Minibinder design against a DUF2442 domain-containing protein from Chloroflexota

An arginine on a strand, with other arginines nearby and a leucine-bearing loop to one side, marked the binding site on this DUF2442 domain-containing protein from Chloroflexota. All structures and binding effects described here were inferred by computation, and none was observed experimentally.

Target sequence: MAINPLERIALLRDLAGAIIVEIELLPTLNLQLLRLRVDFVNGDKLHIRESWEEDVISRYAYYWLDSAEQLRVGWDNAPHHSHLLTYPHHKHVEAQTNIEESHETTLESVLLIIRERVEERHE

Starting binder sequence: MLKRKFSEMSEEEKQKLYSDTDELIFEIFAKRGNVALGDKINNIFFDAFNERGGSIEDAEDIIELLYENGFDEKLSKGEFRRLEDLIESFFQ

The predicted pose of the binder on its target:
């Protein structure tokens, strides 16, 4: 199945549209990779990378940055942390070296966390 | 060590080269907590290749853009060499 960026963009707008300023579809030479950047009303950014094999996401990275591009949380499933109970899923909290187990393994779950934080502080 | 020209590659081989290059860029920059810079490099890489096709001048343009954005100081010599090797393989 080919990647459908419109469905992923629609998900972003459905779940977090009220806090999104801009969604940019980033180009890639890899036909199986989707790259997006989301700018939020508070200046935070979310960098989205999804590698699709047929109709499933095999690899993902959702990196939430503040307005100075400093890491807030980076969720990914790169298979480098085999000691974690949620392996290969993990998250980097406030620093790339600060690795935690992650039970948020979808863009939907990540967006809900970001939306709650941004709406709490924006208002 | 024999490097194949991009024009001699099958579509399958080209897609693997694209995938390997994209993963290397992400790996290098995400490791440094610098995903935003990695994405900028990917954009520069893609735009140069997409606009002109794979030529030696395109590879030189990408390397120049890396220098202009300060990435020559942010990478180890080994990492920079790996990236150069992939770009050269891609644009031969």
């Amino acid at each position: 199945m080919a990647i459908n960026p419109l469905e992923r963009i629609a998900l972003l707008r459905d779940l977090a549209g009220a806090i999104i300023v801009e969604i940019e579809l980033l180009p890639t030479l890899n036909l199986q990779l989707l790259r997006l950047r989301v700018d939020f009303v508070n200046g935070d950014k979310l960098h989205i990378r999804e590698s699709w094999e047929e109709d499933v996401i095999s690899r993902y990275a959702y990196y939430w940055l503040d307005s100075a591009e400093q890491l807030r949380v980076g969720w990914d499933n790169a298979p480098h942390h085999s000691h974690l109970l949620t392996y290969p899923h993990h998250k980097h909290v406030e620093a790339q070296t600060n690795i935690e187990e992650s039970h948020e393994t979808t863009l939907e779950s990540v967006l809900l966390i970001i939306r709650e934080r941004v709406e709490e502080r924006h208002e | 060590m024999l490097k194949r020209k991009f024009s001699e590659m099958s579509e399958e081989e080209k897609q693997k080269l694209y995938s390997d290059t994209d993963e290397l860029i992400f790996e290098i920059f995400a490791k440094r907590g610098n995903v935003a810079l990695g994405d900028k490099i990917n954009n520069i890489f893609f735009d140069a290749f997409n606009e002109r096709g794979g030529s030696i001048e395109d590879a030189e343009d990408i390397i120049e853009l890396l220098y202009e954005n300060g990435f020559d100081e942010k990478l180890s010599k080994g990492e920079f060499r790996r990236l150069e090797d992939l770009i050269e393989s891609f644009f031969q």

The 92-residue minibinder engaged the target through its first two helices. Its Glu23, Asp22 and Asp39 formed salt bridges with the target's Arg59, Arg49 and Arg35, while its Tyr18, Phe46 and Phe49 covered the target loop from Pro27 to Asn30. Residues are numbered along each chain, and all substitutions were in the binder. Each trial was built on and compared with the best design so far, called the parent.

Trial 1. S19Y+D39S+F45Y+F46E ranked worse than the parent. No reliable pose was obtained, leaving only the old contacts as a guide. On helix 2, Asp39 had paired with the target's Arg35 and Arg49, which neutral serine could not do ionically. Phe46 had rested on the target's Pro27, Thr28 and Leu29, a largely nonpolar patch ill suited to glutamate. Either change could have contributed.

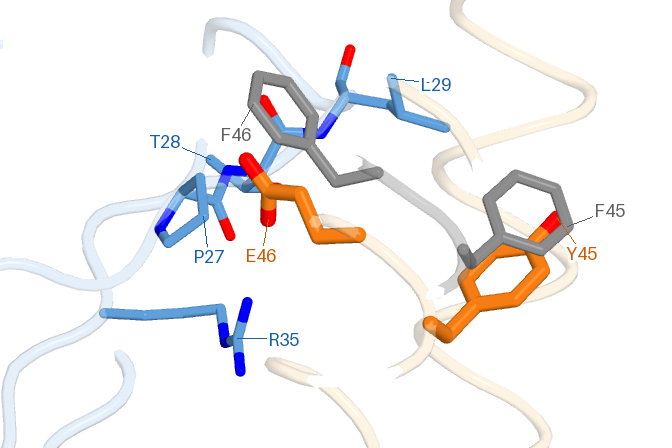
F46E and F45Y, overlaid on the parent's pose near target Pro27, Thr28, Leu29 and Arg35, with old side chains gray, new ones orange and target residues blue. Here and below, any dashes link polar atoms that lie close in one sampled model; the text follows the consensus of the predictions, so the two can differ.

Trial 2. With L2S+A36S+N42V+F45V, computed binding went down, and the variant's placement was uncertain. Asn42 on helix 2 had lain against the target's Arg35, and Ala36 had grazed its His47, Leu65 and Glu69. Leu2 and Phe45 had no steady target contact. The cost could not be assigned to any one substitution.

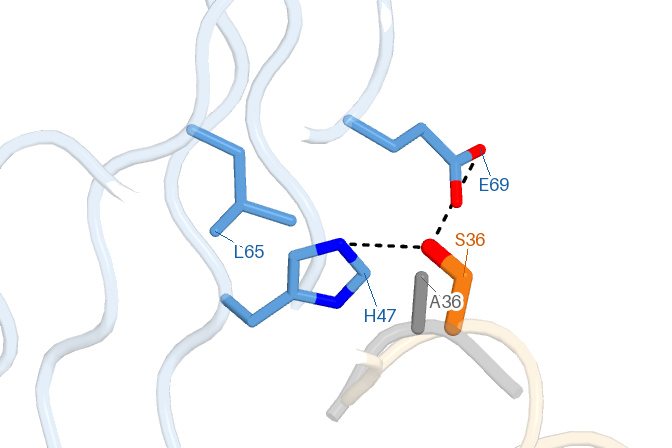
A36S beside target His47, Leu65 and Glu69.

Trial 3. A30D alone weakened the modelled interaction. Ala30 on helix 1 had hydrogen-bonded through its backbone to the target's Gln96, and the variant gave no dependable pose. Aspartate has the same backbone, so its charge or lower helix propensity may have been responsible.

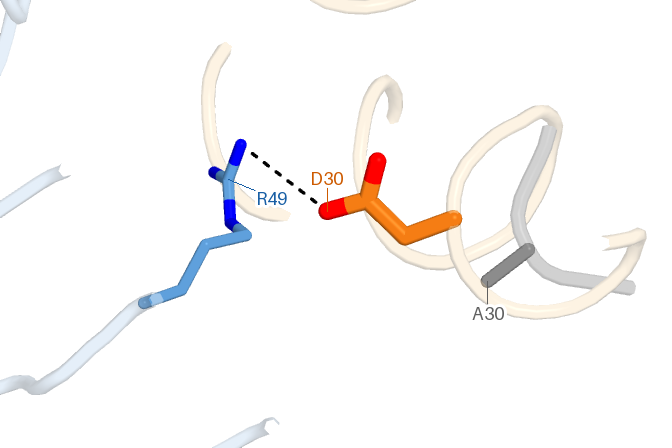
A30D with target Arg49.

Trial 4. Y18F+S19N+F26Y+A36R was predicted to bind worse, and its pose was unresolved. On helix 1, Tyr18 lost its hydroxyl beside the target's Leu29 and Asn30, while Phe26 gained one where it had met the target's Arg49 and Ala61. Arginine also brought bulk and positive charge to the small Ala36 position. These possible costs could not be separated from the effect of S19N.

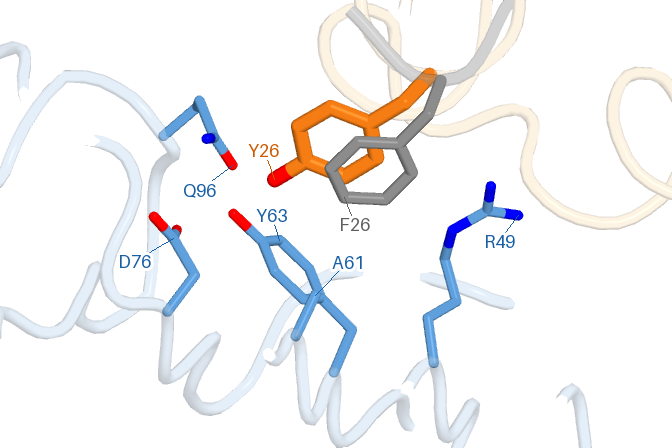
F26Y, overlaid on the parent's pose among target Arg49, Ala61, Tyr63, Asp76 and Gln96.

Trial 5. Computed binding fell with Y18F+F26W+A30Y+V35Y. Val35 on helix 2 had fitted against the target's His47 and Tyr63, near the surface occupied by the binder's Phe26. Larger rings at positions 26, 30 and 35 may have crowded this region, though there was no trustworthy pose to check.

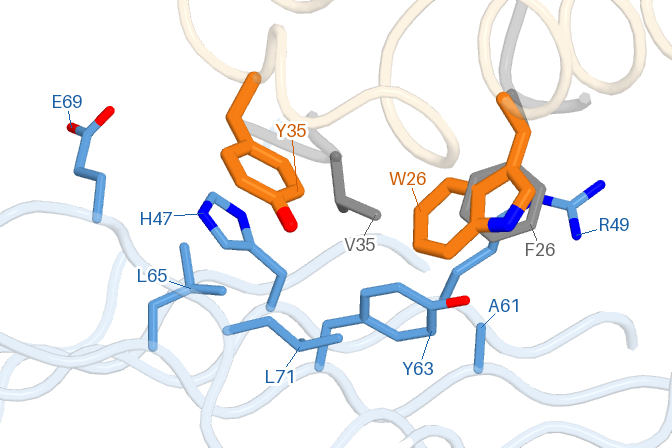
F26W and V35Y near target His47, Arg49, Ala61, Tyr63 and Leu65.

Trial 6. Y18F+D22I+G33P+F45Y ranked below the parent and could not be placed with confidence. Asp22 on helix 1 had touched the target's Leu33 and formed a salt bridge with its Arg49. Isoleucine might have suited the leucine but offered the arginine no countercharge. Proline in place of Gly33 could also have strained the binder's loop.

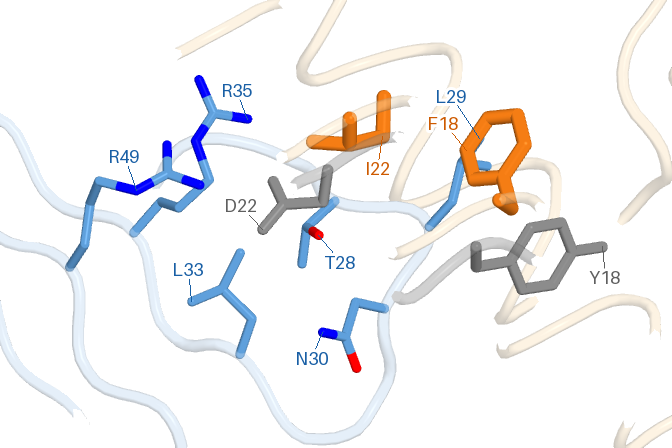
D22I and Y18F, overlaid on the parent's pose near target Leu29, Asn30, Leu33, Arg35 and Arg49.

Trial 7. Q15M+E23H+G33R+N43Q left computed binding about the same, and the parent was kept. Gln15 had hydrogen-bonded to the backbone of the target's Leu31, Glu23 had paired with its Arg59, and Asn43 had hydrogen-bonded to its Arg35. The variant's pose was uncertain, so the contacts did not explain why altering all of these made so little difference.

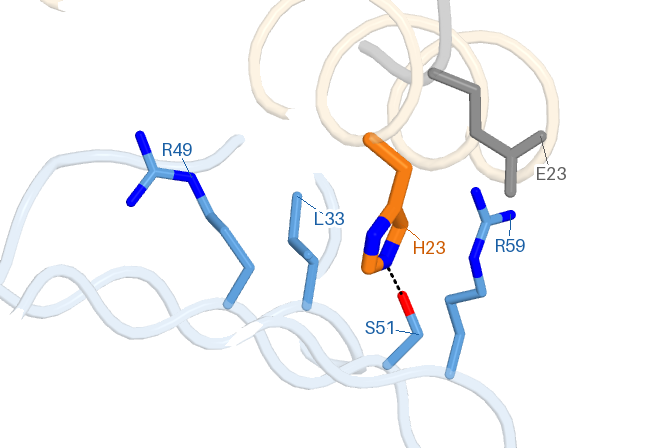
E23H near target Leu33, Arg49, Ser51 and Arg59.

Trial 8. With S19N alone, the modelled interaction got stronger, and the variant became the parent. Ser19 on helix 1 had scarcely reached the target's Asn30, whereas the longer asparagine settled against it. The binder's Tyr18 also gained contact with the target's Thr28 and a hydrogen bond to the Leu29 backbone, while its Gln15 let go of the target's Leu31. A closer fit along this loop probably accounted for the gain, which the other substitutions in trial 4 had apparently masked.

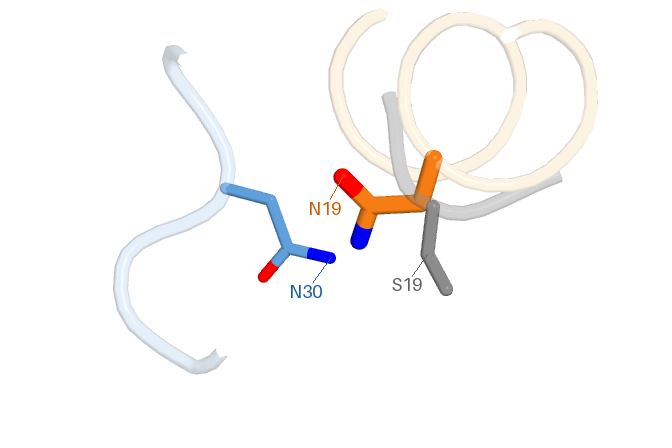
S19N beside target Asn30.

Trial 9. F26K was predicted to bind far worse, with no credible pose. The Phe26 ring had lain across the target's Arg49, Ala61 and Tyr63. Lysine removed that flat nonpolar surface and put a positive charge near an arginine, both plausible reasons for the drop.

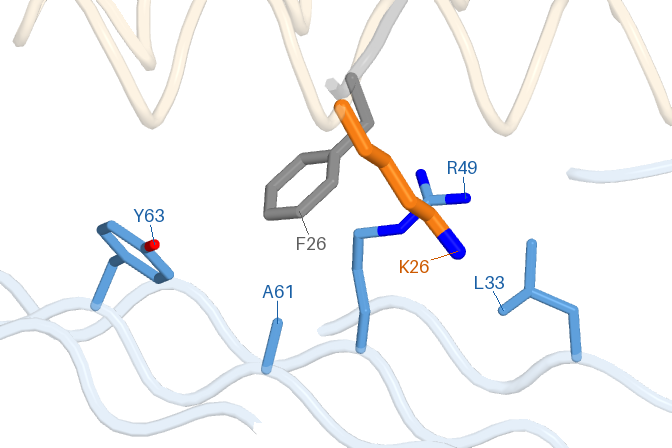
F26K, overlaid on the parent's pose near target Leu33, Arg49, Ala61 and Tyr63.

Trial 10. Y18W sent computed binding sharply down. Tyr18 had nestled against the target's Thr28, Leu29 and Asn30 and hydrogen-bonded to the Leu29 backbone. Tryptophan is wider and carries its donor elsewhere, so it probably could not reproduce that fit, although its own position was not established.

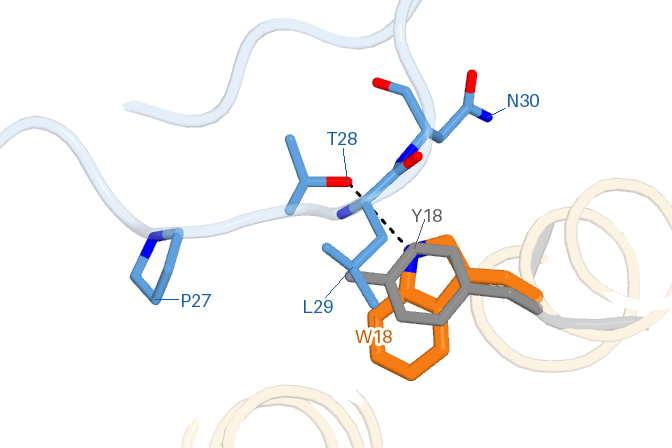
Y18W beside target Pro27, Thr28, Leu29 and Asn30.

Trial 11. E27Q ranked better and was carried forward alongside S19N. Glu27 on helix 1 had formed a salt bridge with the target's Arg59, whereas glutamine only brushed its Arg59, Ala78 and His80. The binder's Tyr18 also lost contact with the target's Asn30. These losses did not explain the gain. One possibility was less repulsion from the binder's Glu23, a helical turn away.

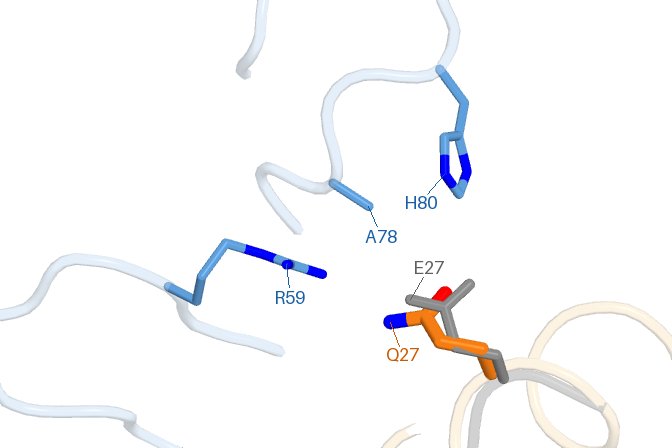
E27Q near target Arg59, Ala78 and His80.

Trial 12. The modelled interaction became much weaker with E23Q, and no reliable pose remained. In this parent, Glu23 had bridged the target's Arg49 and Arg59. Glutamine kept the size but removed the charge, suggesting that the charge mattered here. E23H had been tolerated in trial 7, but among other substitutions and with Glu27 still present, perhaps able to serve the target's Arg59.

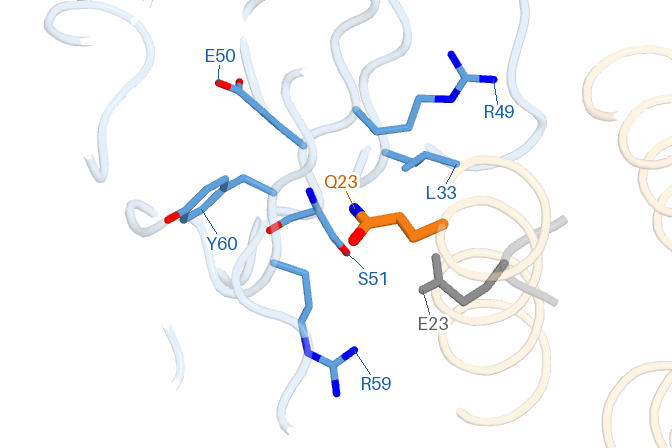
E23Q near target Leu33, Arg49, Ser51 and Arg59.

Trial 13. Y18H+F26S+Q27T+F49E ranked far worse, and its binding mode was unclear. Tyr18 and Phe49 had both touched the target's Leu29, and Phe26 had covered its Arg49, Ala61 and Tyr63. Smaller or charged side chains probably stripped away nonpolar contact in both regions, though no single change was isolated.

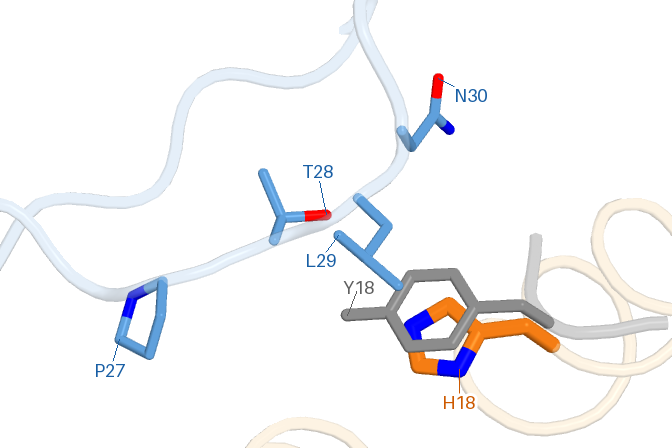
Y18H, overlaid on the parent's pose beside target Pro27, Thr28, Leu29 and Asn30.

Trial 14. Y18M+N19Y+F26Y+K31L was predicted to bind much worse. Methionine could not replicate the Tyr18 hydrogen bond to the target's Leu29, and tyrosine was far bulkier than the Asn19 that had fitted against its Asn30. Phe26 again gained a hydroxyl, while Lys31 had only skimmed the target's Gln96. Without a dependable pose, the cause remained open.

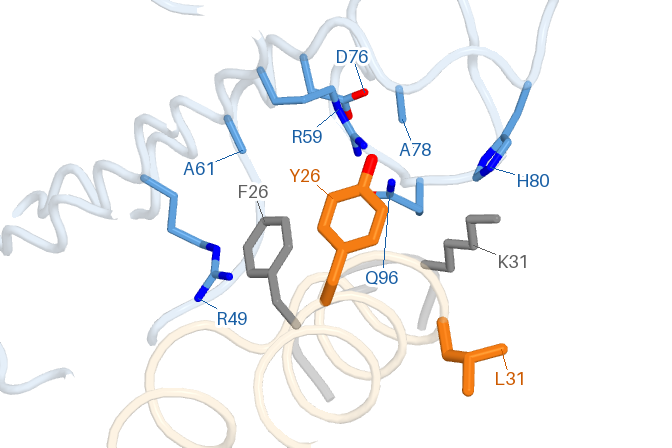
F26Y and K31L, overlaid on the parent's pose near target Arg49, Arg59, Ala61, His80 and Gln96.

Trial 15. Computed binding dropped steeply with N42V alone. Asn42 had been in marginal contact with the target's Arg35 and Arg49, and valine sat more firmly against Arg35, so the contacts did not account for the loss. A branched nonpolar side chain may have suited neither the helix nor the charged surroundings, which would also fit trial 2.

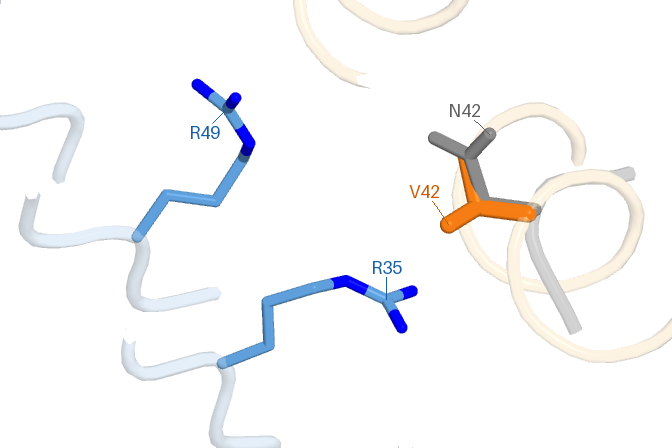
N42V beside target Arg35 and Arg49.

Trial 16. K31H+F45V+F46Y+D47E ranked far better and replaced the parent. Tyr46 lay against the target's Pro27, Thr28 and Leu29, as phenylalanine had. His31 stayed at the fringe of the target's Gln96, positions 45 and 47 still had no steady target contact, and the binder's Phe49 lost touch with the target's Leu29. The contacts offered no clear reason for so large a gain, and no substitution could be credited alone.

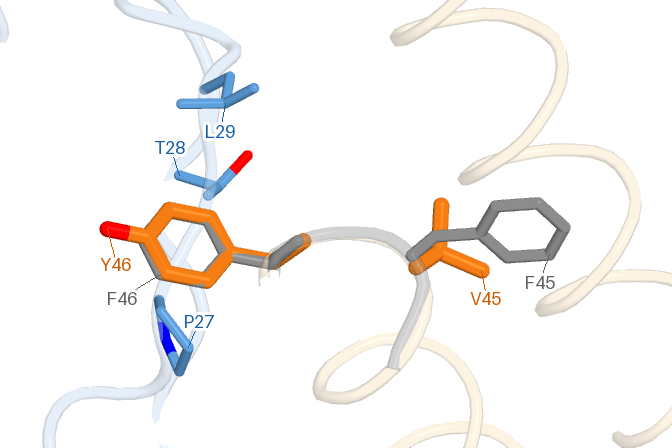
F46Y and F45V near target Pro27, Thr28 and Leu29.

The best design was that of trial 16, carrying S19N+E27Q+K31H+F45V+F46Y+D47E. It was predicted to bind far better than the start, and its interface was modelled with confidence.

Final binder sequence: MLKRKFSEMSEEEKQKLYNDTDELIFQIFAHRGNVALGDKINNIVYEAFNERGGSIEDAEDIIELLYENGFDEKLSKGEFRRLEDLIESFFQ

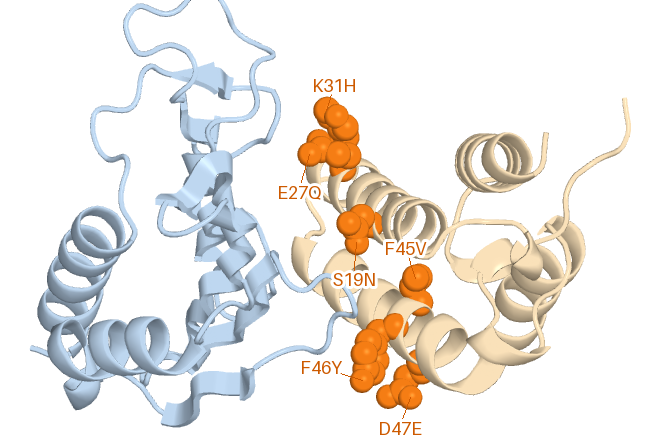
The final complex, with the target pale blue, the binder pale orange and side chains that differ from the start as orange spheres.

Against the target's arginines, the predictions favored well-placed acids. Binder Glu23 bridged target Arg49 and Arg59, Asp22 paired with Arg49, and Asp39 paired with Arg35 while hydrogen-bonding to His47. Only Glu23 was tested alone among these. More negative charge was not always helpful, since glutamine was preferred at binder position 27 and alanine outranked aspartate at 30.

On the strands, the predictions favored keeping binder Phe26 over target Arg49, Ala61 and Tyr63, with compact Val35 against target His47 and Tyr63. Along the target's Pro27 to Asn30 loop, they favored rings and hydrogen-bonding groups: binder Tyr18 bonded to Thr28 and the Leu29 backbone, Asn19 bonded to Asn30, and Tyr46 covered Pro27 to Leu29. The clearest things to avoid, each with a large predicted cost on its own, were tryptophan at binder position 18, lysine at 26, valine at 42, and glutamine at 23 once position 27 was neutral.